# An antibody Fv against a Streptomyces DUF397 protein

The starting design was an antibody Fv modelled against a DUF397 domain-containing protein from Streptomyces, where it sat mainly on loops near the target's N-terminus. All structures and changes in binding described here came from computation, not measurement.

Target sequence: MHTFHWQMSSYCGEGESCVHVAATARAIHITESADPSGAILTTTPGAFSTLVQALKGEREVTVGRPTGIEVVLGEDNTVRIRAAATPGTAVTTDRPRWDTFVRGVRAGEFDHFLART

Starting design: VH: QVQLQQSGPRLVRPSQTLSLTCAISGDSVSSVGVFWSWIRQSPSRGLEWLGRTLYYNSEPNKYAVSVESRITVNPDTSRNQFTLQLNSVTPEDTALYYCARAQHRSPRDTALYYWGQGTLVTVSS VL: QSALTQPASVSGSPGQSITISCTGTSSDIKDLDQLHWYQQHPDKAPKVLLYEVSKRASGVSSRFSGSKSGNTASLTISGLQAEDQADYHCQSFDSNDRRVFGGGTKLTVL

Predicted complex (target, then binder):
Amino acid sequence: MHTFHWQMSSYCGEGESCVHVAATARAIHITESADPSGAILTTTPGAFSTLVQALKGEREVTVGRPTGIEVVLGEDNTVRIRAAATPGTAVTTDRPRWDTFVRGVRAGEFDHFLART
Amino acid sequence: QVQLQQSGPRLVRPSQTLSLTCAISGDSVSSVGVFWSWIRQSPSRGLEWLGRTLYYNSEPNKYAVSVESRITVNPDTSRNQFTLQLNSVTPEDTALYYCARAQHRSPRDTALYYWGQGTLVTVSS
Amino acid sequence: QSALTQPASVSGSPGQSITISCTGTSSDIKDLDQLHWYQQHPDKAPKVLLYEVSKRASGVSSRFSGSKSGNTASLTISGLQAEDQADYHCQSFDSNDRRVFGGGTKLTVL
């Protein structure tokens, strides 16, 4: 069994579709449970740490190339999350679910994923 | 191996507070992404989910509407357990009470894989 | 009154197939994609049988299968055996993300 321990924000209901984050030995994984593709974005703890720090310092999300994670807000309330290391893989969610994730980030709910080295 | 061991009274008087404890072995009450729930079962109502908590969050609790004004579920990291308190009980709160654990092995696998042994609580004078 | 309705009882003979239904009211149940089935033998806690409608939990026989159509999920047990005699519960989430169990079905193996 390849088991991830997925965490969602507490601002999201247990039965709701939400952005989820998991860690494995050297990687951070991001997915969204309503994404029909089932895509899982795999990134580094460093890239995730940069994204978290950016989200804590900004009200709106377009995270640039230095983070290694790109977040694109579409005109139809779609939000696409991708990493430079896996450009063919994008996690698709919507603005309300993305905003719920950001609220959780700003509340410190994902801080234990952050790498220090 | 995760195991849930329940304890608490078998008889509670009407208007008192029902307090139950679920001790955890093989896991931590503070584990990331793990939901700790209380469920009760009676012949007239079947299984009824009461509420849950999780540790790493800003709003850790959600409760069933039928009990939300009377219920509290709390983790206790010092004893590696979580508790149920149900205030102002009536005979209609008589049931077999279970604690249970859900770990989301995938984002939509929300099933309750681990259950305590059950505690039959009677509410009567 | 549960937002998930199950028949109170179902019976079958060894070797037969039986089906247990679980029907949601459209106003109270978010959707059936997060519907789970539990098996409960007398004096035991429930055990996960199927999750997400049709996925078998670890160690569950392929005789157990699940499906859904519209607002109804179905648990099918093929090759019925005596040890399948138990209570069966479906569980999903309401529109406010609270867990909801069906009323339960007692399966009798004759």

Residues are numbered sequentially along each chain, without an antibody numbering scheme. Both antibody chains met at target E14: heavy-chain F35 and H104 lay against it and target M8, while light-chain R99 formed a salt bridge with it. Light-chain Q34, F93 and D97 lined the target loop from G13 to E16. Around this centre, CDR-H2 rested on target Y11, and heavy-chain P107 sat against target W6, H20 and S33.

## The target loop around E14 and the CDR-H3 flank

Round 1 combined heavy-chain F35V+S106F. F35, in CDR-H1, had rested against target M8 and E14, while S106, in CDR-H3, only grazed target W6. The pair underperformed the starting design by a wide margin in silico, and no reliable pose emerged. Removing one ring could have left a gap and adding another could have caused crowding, but this round could not separate the effects.

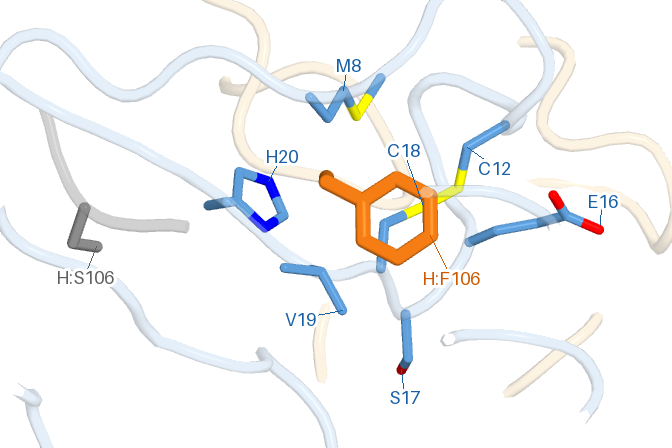
Heavy-chain S106F is overlaid on the earlier pose, with the old side chain gray, the new one orange and target residues, including M8, C18 and H20, blue. In every panel, a dashed line is a polar contact in that particular model; some don't hold up in repeat predictions, and the text doesn't count them.

In round 2, light-chain K30V replaced a CDR-L1 lysine that brushed target G15 and E16. Predicted binding was essentially unchanged, and the edit was not kept. The valine made no lasting target contact, although heavy-chain R52 gained packing and a salt bridge with target E14. The lysine's charge apparently contributed little, despite the acidic residue nearby.

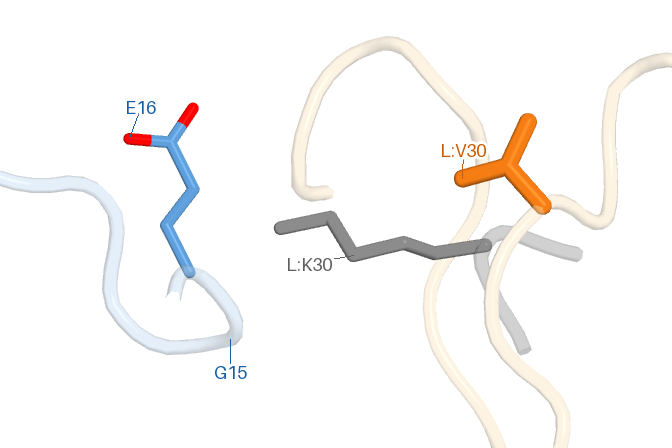
Light-chain K30V is shown beside target G15 and E16.

Round 3, heavy-chain F35Y, added a hydroxyl to the ring lying against target M8 and E14. It came out about level in the prediction and was set aside. Tyrosine kept the contact with E14 but not M8, suggesting that an aromatic ring could serve here despite some change in packing.

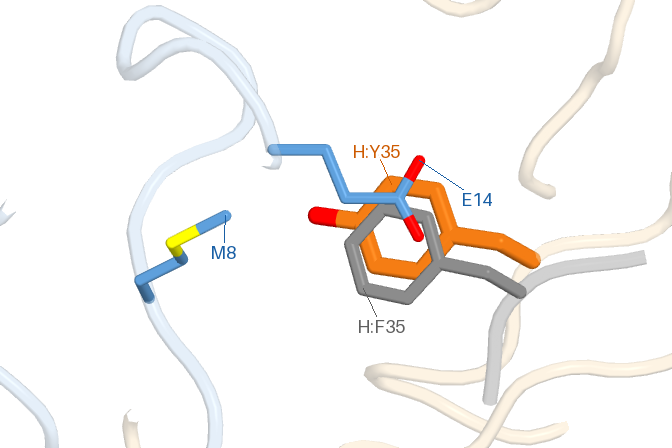
Heavy-chain F35Y is shown with target M8 and E14.

Round 4 made the same chemical change in CDR-L3 with light-chain F93Y, where the phenylalanine had covered target E14 and G15. This edit was predicted to impair binding, and the variant's placement was uncertain. Glycine lets a ring approach the backbone closely, so there may have been no room for a hydroxyl.

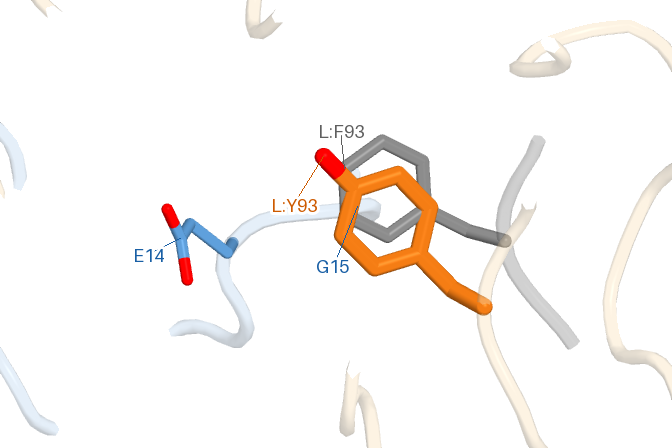
Light-chain F93Y appears next to target E14 and G15.

In round 5, heavy-chain P107L replaced the CDR-H3 proline nestled among target W6, H20 and S33. The variant came out behind in the prediction, without a dependable pose. Proline is compact and restricts the backbone, and leucine may have spoiled either the fit or the shape of the loop.

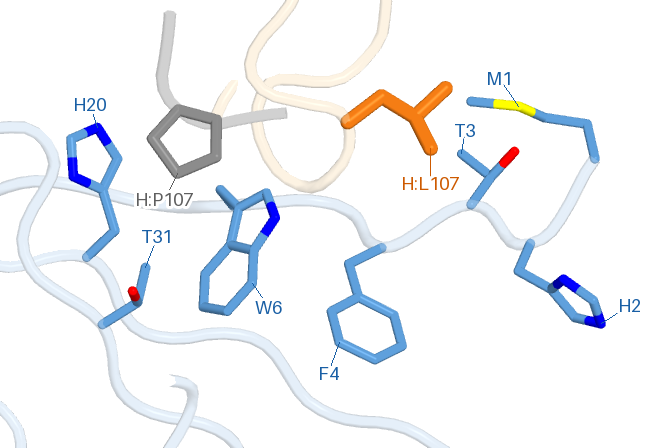
Heavy-chain P107L is laid onto the earlier pose near target F4, W6, H20 and T31.

Round 6 paired light-chain F93N+D97Q in CDR-L3. F93 had touched target E14 and G15, while D97 lay against target G13 and the like-charged E16. Together the edits were expected to hurt greatly, and no convincing complex formed. Any relief of charge repulsion was perhaps outweighed by loss of the ring, though neither edit was tested alone.

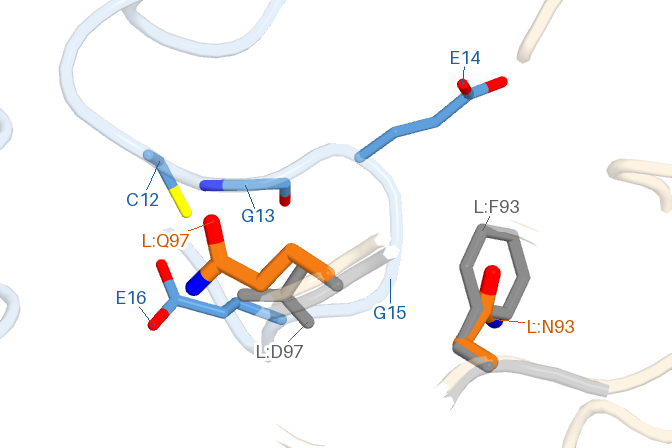
Light-chain F93N+D97Q is superimposed on the earlier pose along target residues C12 to E16.

## The CDR-H1 edge and the residues around target E14

Round 7 tried heavy-chain V32I, enlarging a CDR-H1 valine that touched target Q7 and H112. The modelled interface held steady, and the starting design remained the running best. Isoleucine met the same two residues, so its extra carbon seemingly found little to do.

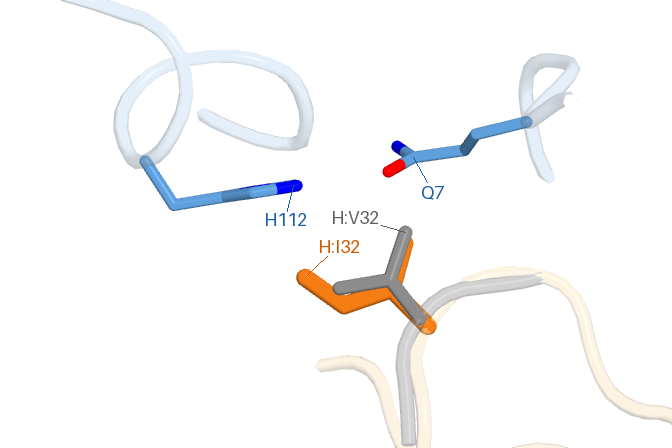
Heavy-chain V32I is drawn with target Q7 and H112.

In round 8, light-chain R99L replaced the CDR-L3 arginine that formed a salt bridge with target E14. The modelled interface deteriorated sharply, leaving no trustworthy pose. Leucine offers a carboxylate neither charge nor side-chain hydrogen bonds, so the glutamate had probably lost an important partner.

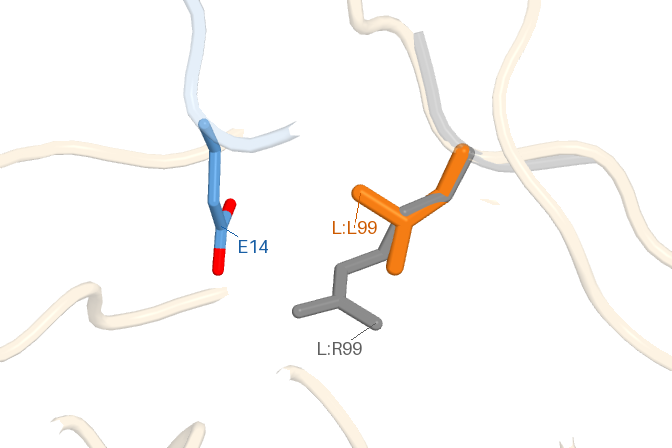
Light-chain R99L is placed on the earlier pose beside target E14.

Round 9 tested heavy-chain F35V alone, removing the ring that rested on target M8 and E14. It fell far behind the running best in the prediction and could not be placed reliably. This edit was therefore enough for a large loss without the second edit of round 1. Since tyrosine had been tolerated, valine probably lacked the reach and broad face that the site required.

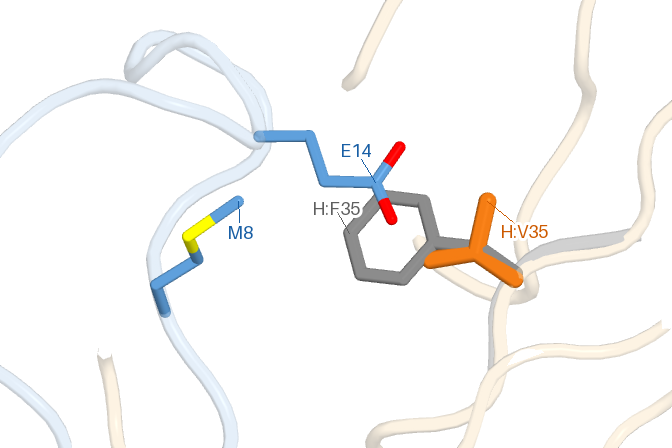
Heavy-chain F35V is overlaid on the earlier pose with target M8 and E14.

Round 10 joined heavy-chain S58Y + light-chain R99Y. The serine, in CDR-H2, had touched target Y11, and the arginine had paired with target E14. The combination underperformed severely in silico, with no settled pose. Loss of the salt bridge was a plausible cause, as in round 8, but the bulkier residue in CDR-H2 might also have contributed.

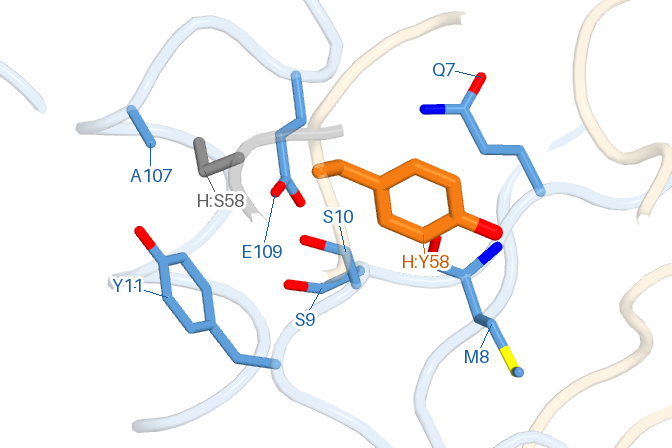
Heavy-chain S58Y is laid onto the earlier pose near target S10, Y11 and E109.

## CDR-H3 and CDR-H1 along target W6 to M8

In round 11, heavy-chain H104R replaced a CDR-H3 histidine that lay against target M8 and E14 and hydrogen-bonded to the latter. The edit was predicted to improve binding, and the variant became the running best. Arginine stretched along target W6 and M8 and hydrogen-bonded to the backbone of E14, while heavy-chain P107 gained a contact with target T31. No salt bridge appeared for the new arginine. Its advantage more likely came from a long side chain able to cover hydrophobic surface and still reach a backbone carbonyl.

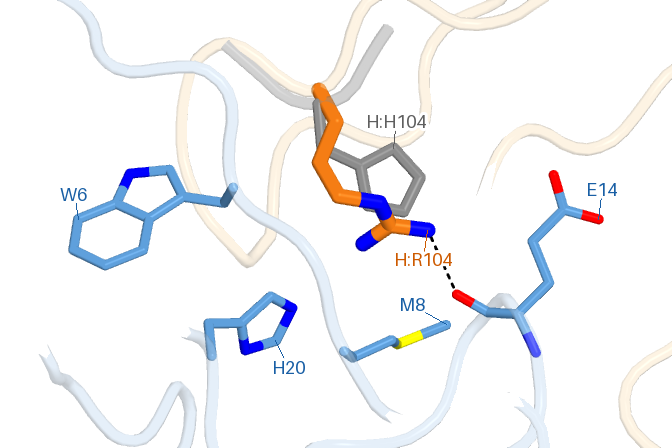
Heavy-chain H104R is shown among target W6, M8, E14 and H20.

Round 12 added heavy-chain V32L to that design, changing the valine beside target Q7 and H112. It made no appreciable difference in silico and was not carried forward. Leucine retained both contacts. Elsewhere, heavy-chain P107 lost touch with target T31, and heavy-chain Y56 lost a hydrogen bond to the backbone of target G108. As with isoleucine, a slightly larger aliphatic residue seemed acceptable but brought no benefit.

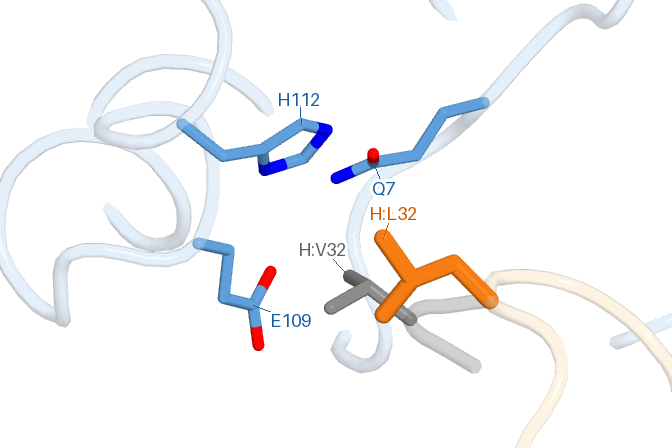
Heavy-chain V32L appears with target Q7, E109 and H112.

## CDR-H2, CDR-H1 and the target loop from M8 to E14

Round 13 introduced heavy-chain P60N at a CDR-H2 proline that had no persistent contact with the target. The variant outperformed the running best in silico and took its place. Asparagine hydrogen-bonded to the backbone of target S10 and C12, and heavy-chain N57 gained a hydrogen bond to target S10. Meanwhile, heavy-chain Y56 gave up contacts with target G108 and E109. An amide can both donate and accept hydrogen bonds, which probably suited this exposed backbone, and removing the proline may also have let CDR-H2 settle closer.

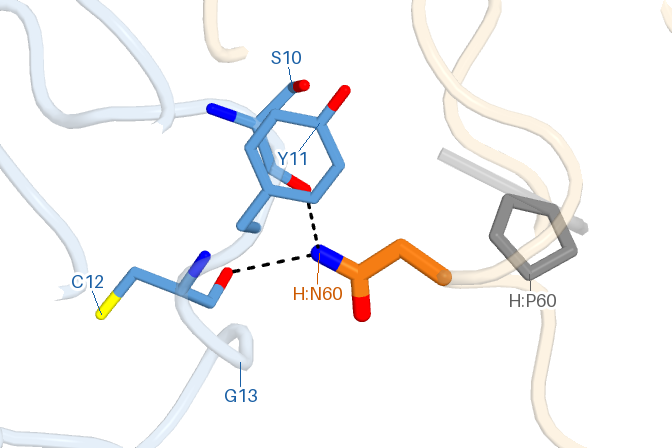
Heavy-chain P60N is drawn beside target S10, Y11, C12 and G13.

Round 14 combined heavy-chain F35W+Y56R. F35 still rested on target M8 and E14, whereas Y56, in CDR-H2, only skimmed target S10. The modelled interface improved, and both edits were kept. Tryptophan covered the same two residues as phenylalanine, and the arginine found no stable partner on the target. Nearby, heavy-chain N57 gained packing against target Y11, heavy-chain E59 a salt bridge with target R103, and heavy-chain R104 a hydrogen bond to the backbone of target G13. The larger ring may have filled its site more fully, or the arginine may have shifted CDR-H2; neither edit could be credited alone.

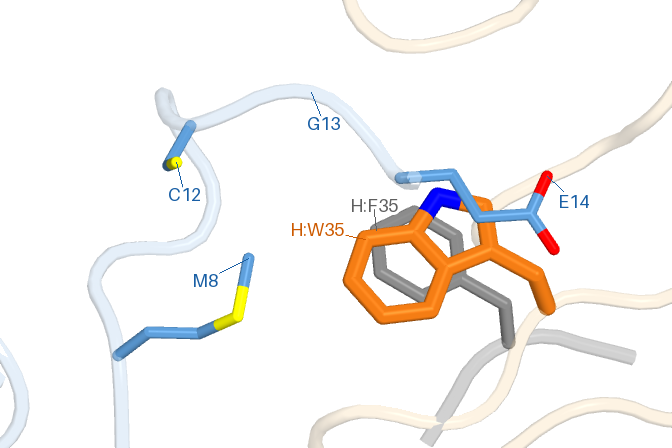
Heavy-chain F35W is shown with target M8, C12, G13 and E14.

## The interface as a whole

The best design overall carried heavy-chain F35W+Y56R+P60N+H104R and an unchanged light chain. It came out far ahead of the starting design in the prediction, with a confidently modelled interface.

Final design: VH: QVQLQQSGPRLVRPSQTLSLTCAISGDSVSSVGVWWSWIRQSPSRGLEWLGRTLYRNSENNKYAVSVESRITVNPDTSRNQFTLQLNSVTPEDTALYYCARAQRRSPRDTALYYWGQGTLVTVSS VL: QSALTQPASVSGSPGQSITISCTGTSSDIKDLDQLHWYQQHPDKAPKVLLYEVSKRASGVSSRFSGSKSGNTASLTISGLQAEDQADYHCQSFDSNDRRVFGGGTKLTVL

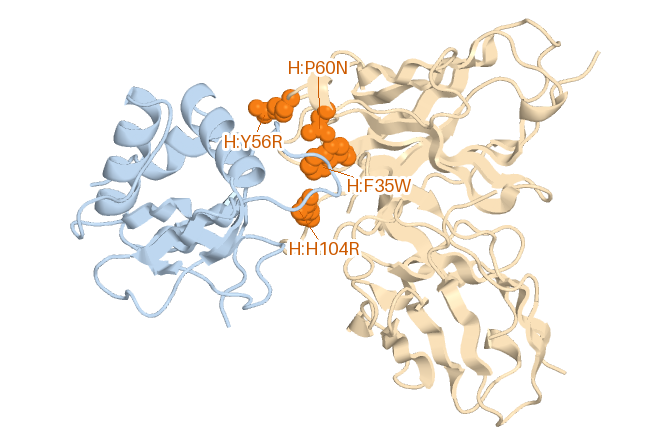
The whole final complex is shown with the target pale blue, the binder pale orange and the side chains that differ from the start as orange spheres.

The predictions favored a binder that enclosed target E14 with aromatic rings and positive charge. That meant a large aromatic residue at heavy-chain position 35, phenylalanine at light-chain 93 and arginine at light-chain 99, with heavy-chain R52 supplying a second salt bridge. They also favored hydrogen bonds to the target's loop backbone from S10 to E16, provided by asparagine at heavy-chain 60 and arginine at heavy-chain 104. On the flank, proline was preferred to leucine at heavy-chain 107, against target W6 and H20.

The edits tried at heavy-chain 32 and light-chain 30 mattered little. Those to avoid, by prediction, were shrinking the ring at heavy-chain 35 to valine, adding a hydroxyl at light-chain 93, putting leucine in place of the CDR-H3 proline and removing the charge at light-chain 99.